# Side-chain replacements in a nanobody against a DUF6036 protein

The target is a bacterial DUF6036 domain-containing protein, and the sequence shown may be just one of its domains.

Target sequence: MDLIDELAALIKALNDAGVRYALCGGLAMAVHGHPRATQDIDLLIPEEELAKIQQVAETVGFWIPSGRMPFKAKTPLAMEIYRVSKAVGSILIPLDMIIVSPALQQVWESRMDLPLGTIHCPVVSKEGLIRMKTIAGRLRDLADIESLTGAIDEP

Starting nanobody: QVQLQESGGGLVQAGGSLRLSCTYSGQTSSIFLLGWFRQAPGKERETVATILYESPRSQYADAVKGRFTISRDNAKDTVYLEMNSLKPEDTAVYYCASYPKYSTSRDFDNWGQGTQVTVSS

The starting design is a 121-residue VHH whose position on the target is uncertain. Every structure and binding outcome here comes from computation, not measurement. Each step applies a replacement to the baseline, the best design so far. Numbering is sequential along each chain, and CDR1, CDR2 and CDR3 are the nanobody's variable loops.

## Step 1: Arg106 to Gly

Does Arg106 to Gly, in CDR3, help or hurt?

Prediction: It hurts. Glycine removes a long, positively charged side chain and loosens the backbone. Neither design has a dependable placement, so contacts cannot explain the decline. Arg106 stays.

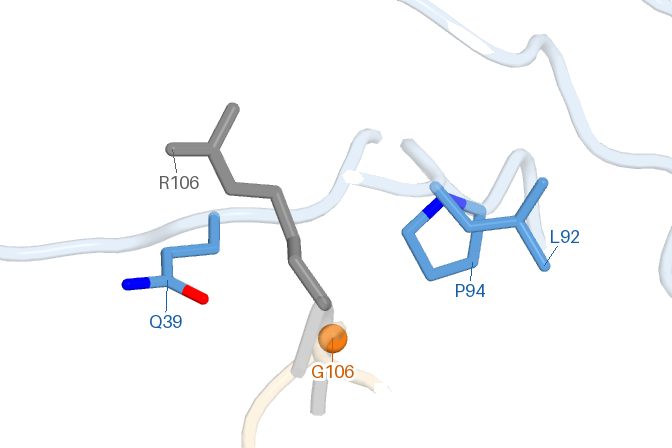
Arg106 to Gly, with the old binder laid onto the new pose, showing the old side chain in gray, the new residue in orange and target Gln39, Leu92 and Pro94 in blue. The close-ups each come from a single predicted structure, whose polar contacts are dashed; some don't hold up in repeat predictions, and the text doesn't count them.

## Step 2: Ser58 to Gln

Does Ser58 to Gln, in CDR2, improve predicted binding?

Prediction: No, it makes binding worse. The side chain grows but remains polar and uncharged. With both poses uncertain, the cause is unclear. Ser58 stays.

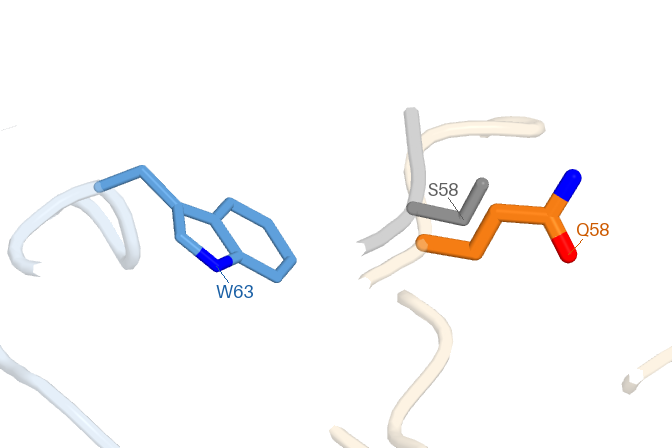
Ser58 to Gln, with target Trp63.

## Step 3: Arg57 to Ile

Is the Arg57 to Ile variant expected to bind worse than the baseline?

Prediction: Yes, worse. This CDR2 replacement trades a flexible, charged side chain for a branched, hydrophobic one. Again, neither model settles on the target well enough to show why. Arg57 stays.

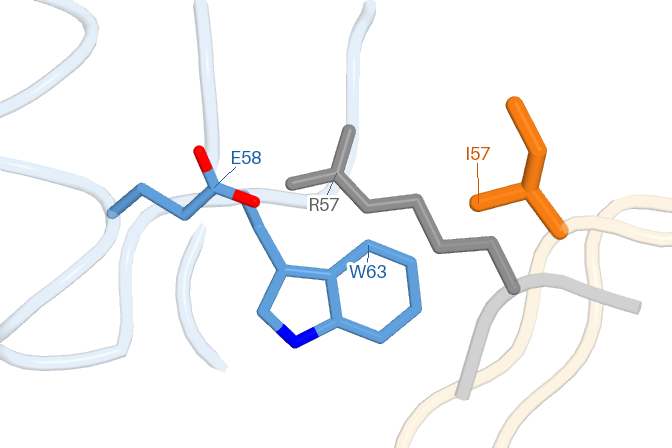
Arg57 to Ile, with target Glu58 and Trp63.

## Step 4: Arg106 to Tyr

Is Arg106 to Tyr likely to improve, impair or maintain binding?

Prediction: It likely improves binding. The nanobody now takes up a defined position. Its Tyr106 rests against target Gln39, Asp40 and Pro94 and hydrogen-bonds to Asp40, while its backbone hydrogen-bonds to that of target Leu92.

A rigid ring with a hydroxyl tip plausibly suits this mix of polar loop and nonpolar strand residues better than arginine or glycine does. Tyr106 joins the baseline.

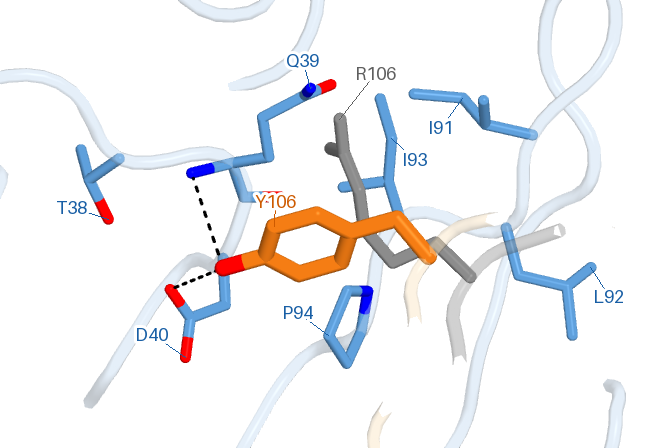
Arg106 to Tyr, with target residues including Gln39, Asp40, Leu92 and Pro94.

## Step 5: Ser58 to Gln

With Tyr106 in place, is the Ser58 to Gln variant a stronger predicted binder than the baseline?

Prediction: No, much weaker. The binder's Ser58 only grazes target Trp63, yet with glutamine the whole placement becomes unreliable. So slight a contact does not account for the loss. Ser58 stays.

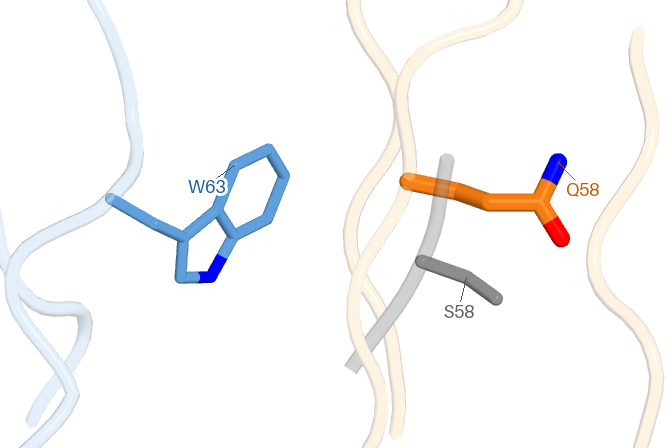
Ser58 to Gln, with target Trp63.

## Step 6: Arg57 to Gly

Does Arg57 to Gly help or hurt?

Prediction: It hurts badly. In the baseline, the binder's Arg57 forms a salt bridge with Glu58, on a target helix, and lies against target Trp63. Glycine offers neither the charge nor the reach, which may be why the variant has no settled pose. Arg57 stays.

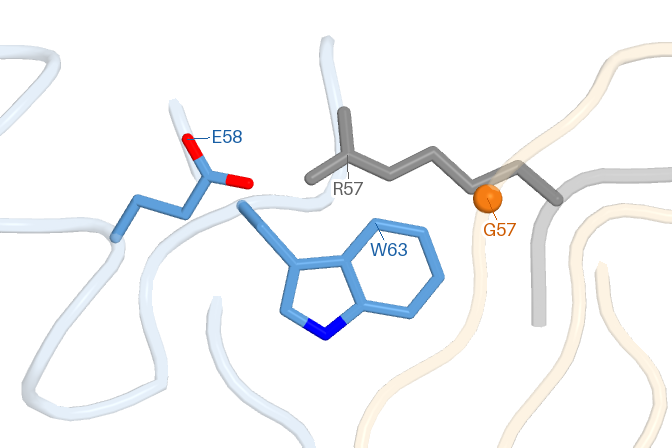
Arg57 to Gly, with target Glu58 and Trp63.

## Step 7: Phe32 to Trp

Does Phe32 to Trp, in CDR1, improve predicted binding?

Prediction: No, it makes binding far worse. The binder's Phe32 sits against the target's nonpolar strand residues Ile64 and Pro65; with tryptophan, the pose is uncertain. Both side chains are aromatic, so the larger double ring may simply not fit. Phe32 stays.

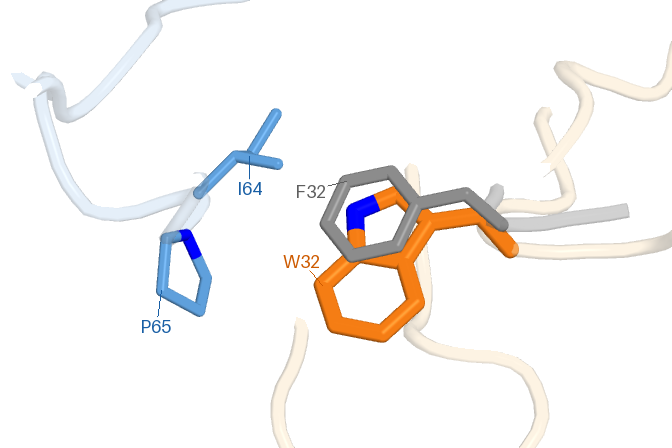
Phe32 to Trp, with target Ile64 and Pro65.

## Step 8: Tyr102 to Gly

Is the Tyr102 to Gly variant expected to bind worse than the baseline?

Prediction: No, it is better. Neither residue at this CDR3 position keeps a consistent contact with the target, so contacts do not explain the gain. Glycine might let the loop adopt a more suitable shape. Gly102 joins Tyr106 in the baseline.

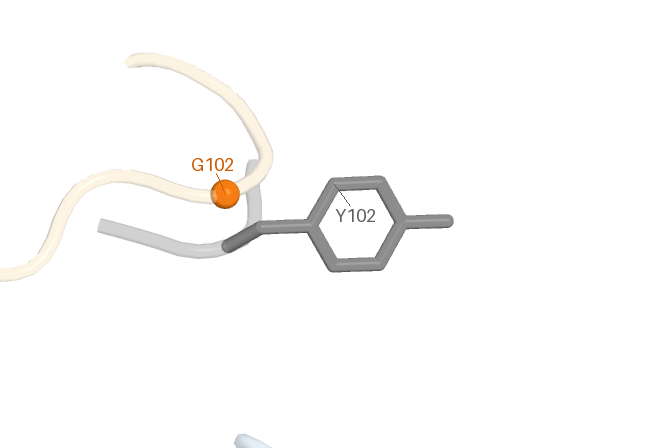
Tyr102 to Gly, with no target residue close enough to be drawn.

## Step 9: Ser58 to Gln

With Gly102 also in place, is Ser58 to Gln likely to improve, impair or maintain binding?

Prediction: It likely maintains binding. Serine and glutamine both just brush target Trp63. The replacement that was costly in steps 2 and 5 is tolerated here, suggesting that its effect depends on the rest of the nanobody. It brings no clear gain, so Ser58 stays.

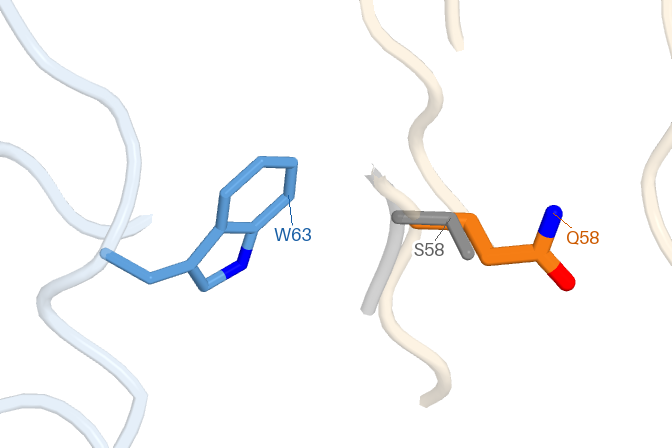
Ser58 to Gln, with target Trp63.

## Step 10: Tyr106 to Gly

Is the Tyr106 to Gly variant a stronger predicted binder than the baseline?

Prediction: No, weaker. Glycine keeps the backbone hydrogen bond with target Leu92. It loses the hydrogen bond to target Asp40 and the packing against Gln39, Asp40, Ile91 and Pro94. This suggests that the tyrosine side chain contributes beyond the backbone pairing. Tyr106 stays.

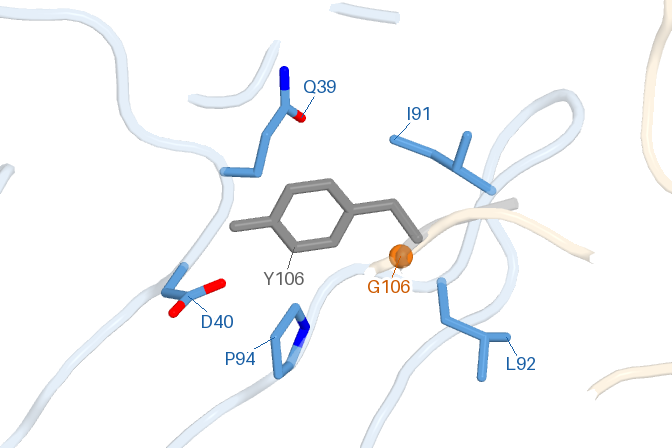
Tyr106 to Gly, with target Gln39, Asp40, Ile91, Leu92 and Pro94.

## Step 11: Asp107 to Val

Does Asp107 to Val, in CDR3, help or hurt?

Prediction: It hurts badly. The binder's Asp107 has only a glancing contact with target Ile91. Valine might seem a natural partner for isoleucine, but the variant cannot be placed reliably. The old contact explains little; aspartate may instead support the loop's shape. Asp107 stays.

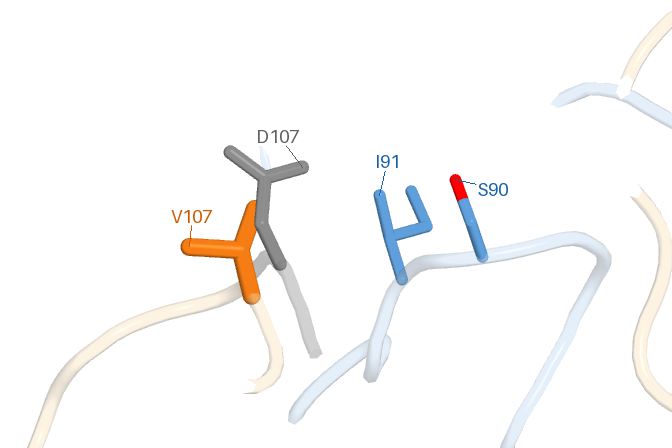
Asp107 to Val, with target Ser90 and Ile91.

## Step 12: Thr50 to Glu

Does Thr50 to Glu, in CDR2, improve predicted binding?

Prediction: No, it makes binding far worse. The binder's Thr50 lightly touches target Trp63, Ile64 and Ala87, a largely nonpolar surface. With glutamate, the placement is in doubt. A longer, charged side chain may crowd this spot or lose contact with water without gaining a charged partner. Thr50 stays.

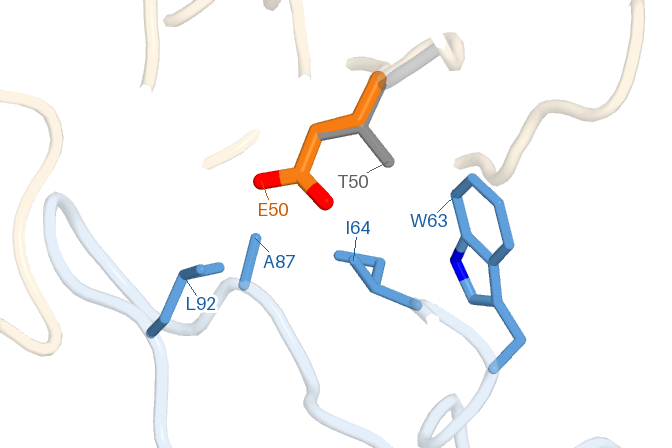
Thr50 to Glu, with the variant laid onto the earlier design's pose beside target Trp63, Ile64, Ala87 and Leu92.

## Step 13: Leu52 to Asp

Is the Leu52 to Asp variant expected to bind worse than the baseline?

Prediction: Yes, much worse. Leu52, in the binder's CDR2, lies against target Trp63, whereas the aspartate variant has no dependable pose. The two side chains branch similarly, so the likely problem is a negative charge where a hydrophobic group meets the ring. Leu52 stays.

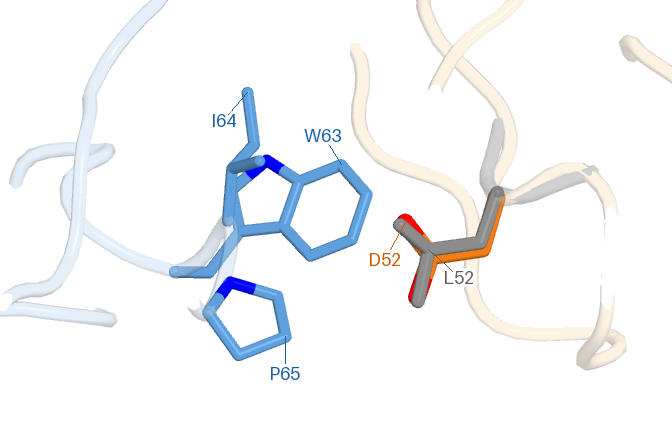
Leu52 to Asp, with the variant laid onto the earlier design's pose beside target Trp63, Ile64 and Pro65.

## Step 14: Gln59 to Gly

Is Gln59 to Gly, in CDR2, likely to improve, impair or maintain binding?

Prediction: It likely improves binding, and by a wide margin. The binder's Gln59 hydrogen-bonds to target Trp63 and rests against it, while glycine hardly reaches it. Lost contacts do not explain a gain, but removing the side chain may relieve crowding or let neighboring residues settle. A modelled hydrogen bond is not always a net benefit. Gly59 joins the baseline.

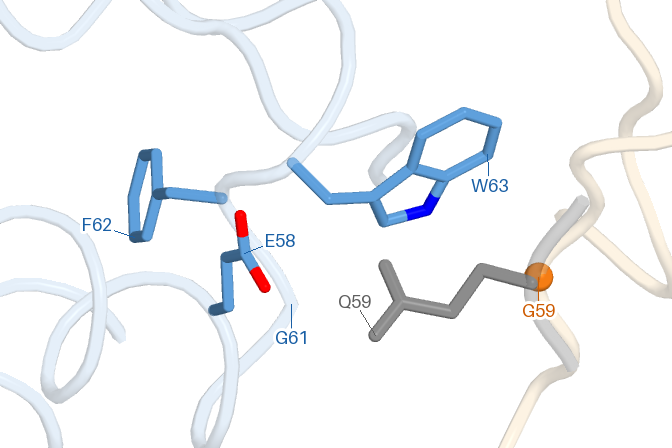
Gln59 to Gly, with target Glu58, Gly61, Phe62 and Trp63.

## Step 15: Arg57 to Tyr

Is the Arg57 to Tyr variant a stronger predicted binder than the baseline?

Prediction: No, much weaker. The binder's Arg57 still pairs with target Glu58 and leans on Trp63; with tyrosine, the pose becomes uncertain. A ring could pack against tryptophan but cannot form the salt bridge. Isoleucine, glycine and tyrosine all fall short here, which points to a need for arginine's charge and reach. Arg57 stays.

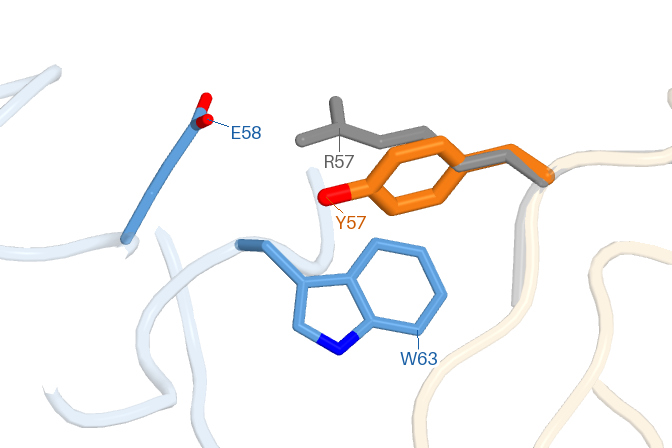
Arg57 to Tyr, with the variant laid onto the earlier design's pose beside target Glu58 and Trp63.

## The final design

The best design comes from step 14 and carries Arg106 to Tyr, Tyr102 to Gly and Gln59 to Gly. Its predicted binding is far better than the start's, and its interface is modelled with confidence.

Final nanobody: QVQLQESGGGLVQAGGSLRLSCTYSGQTSSIFLLGWFRQAPGKERETVATILYESPRSGYADAVKGRFTISRDNAKDTVYLEMNSLKPEDTAVYYCASYPKGSTSYDFDNWGQGTQVTVSS

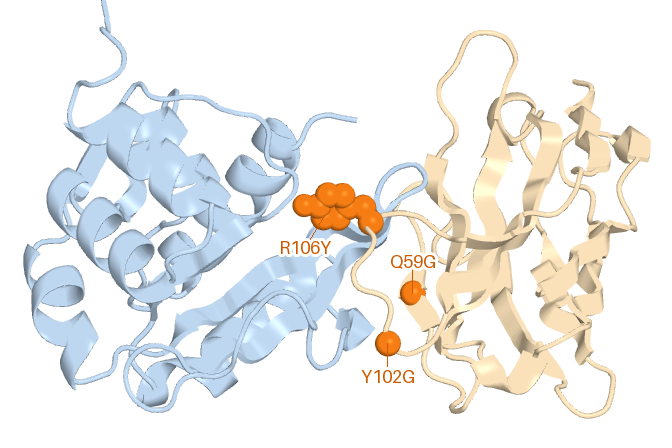
The whole final complex, with the target in pale blue, the binder in pale orange and the side chains that differ from the start as orange spheres.

## What this target wants from a binder

Along the target's Trp63 to Pro65 strand, the predictions favor hydrophobic side chains of suitable size: binder Phe32 against Ile64 and Pro65, and Leu52 against Trp63 and Pro65. Beside them, they favor the long, positive Arg57, which reaches both target Glu58 and Trp63.

At binder position 106, they favor an aromatic ring with a polar tip. Tyrosine covers target Gln39, Asp40, Ile91 and Pro94 and hydrogen-bonds to Asp40, while its backbone pairs with Leu92. At binder positions 59 and 102, glycine is preferred to the original side chains, for reasons the contacts leave open.

Other modelled contacts are untested by replacement. Binder Leu33, Tyr99 and Phe108 meet target Leu92, with Leu33 also reaching Ile64 and Phe108 reaching Ile91. The nanobody's framework residues Phe37, Arg45, Thr47 and Trp111 gather around target Ala87, Gly89 and Ser90. Binder Thr47 and Glu44 hydrogen-bond to the backbones of target Gly89 and Met1, respectively.

In the binder, the predictions argue against acidic side chains at 50 and 52, tryptophan at 32, valine at 107, and giving up Arg57 or Tyr106. Glutamine at 58 is neutral at best.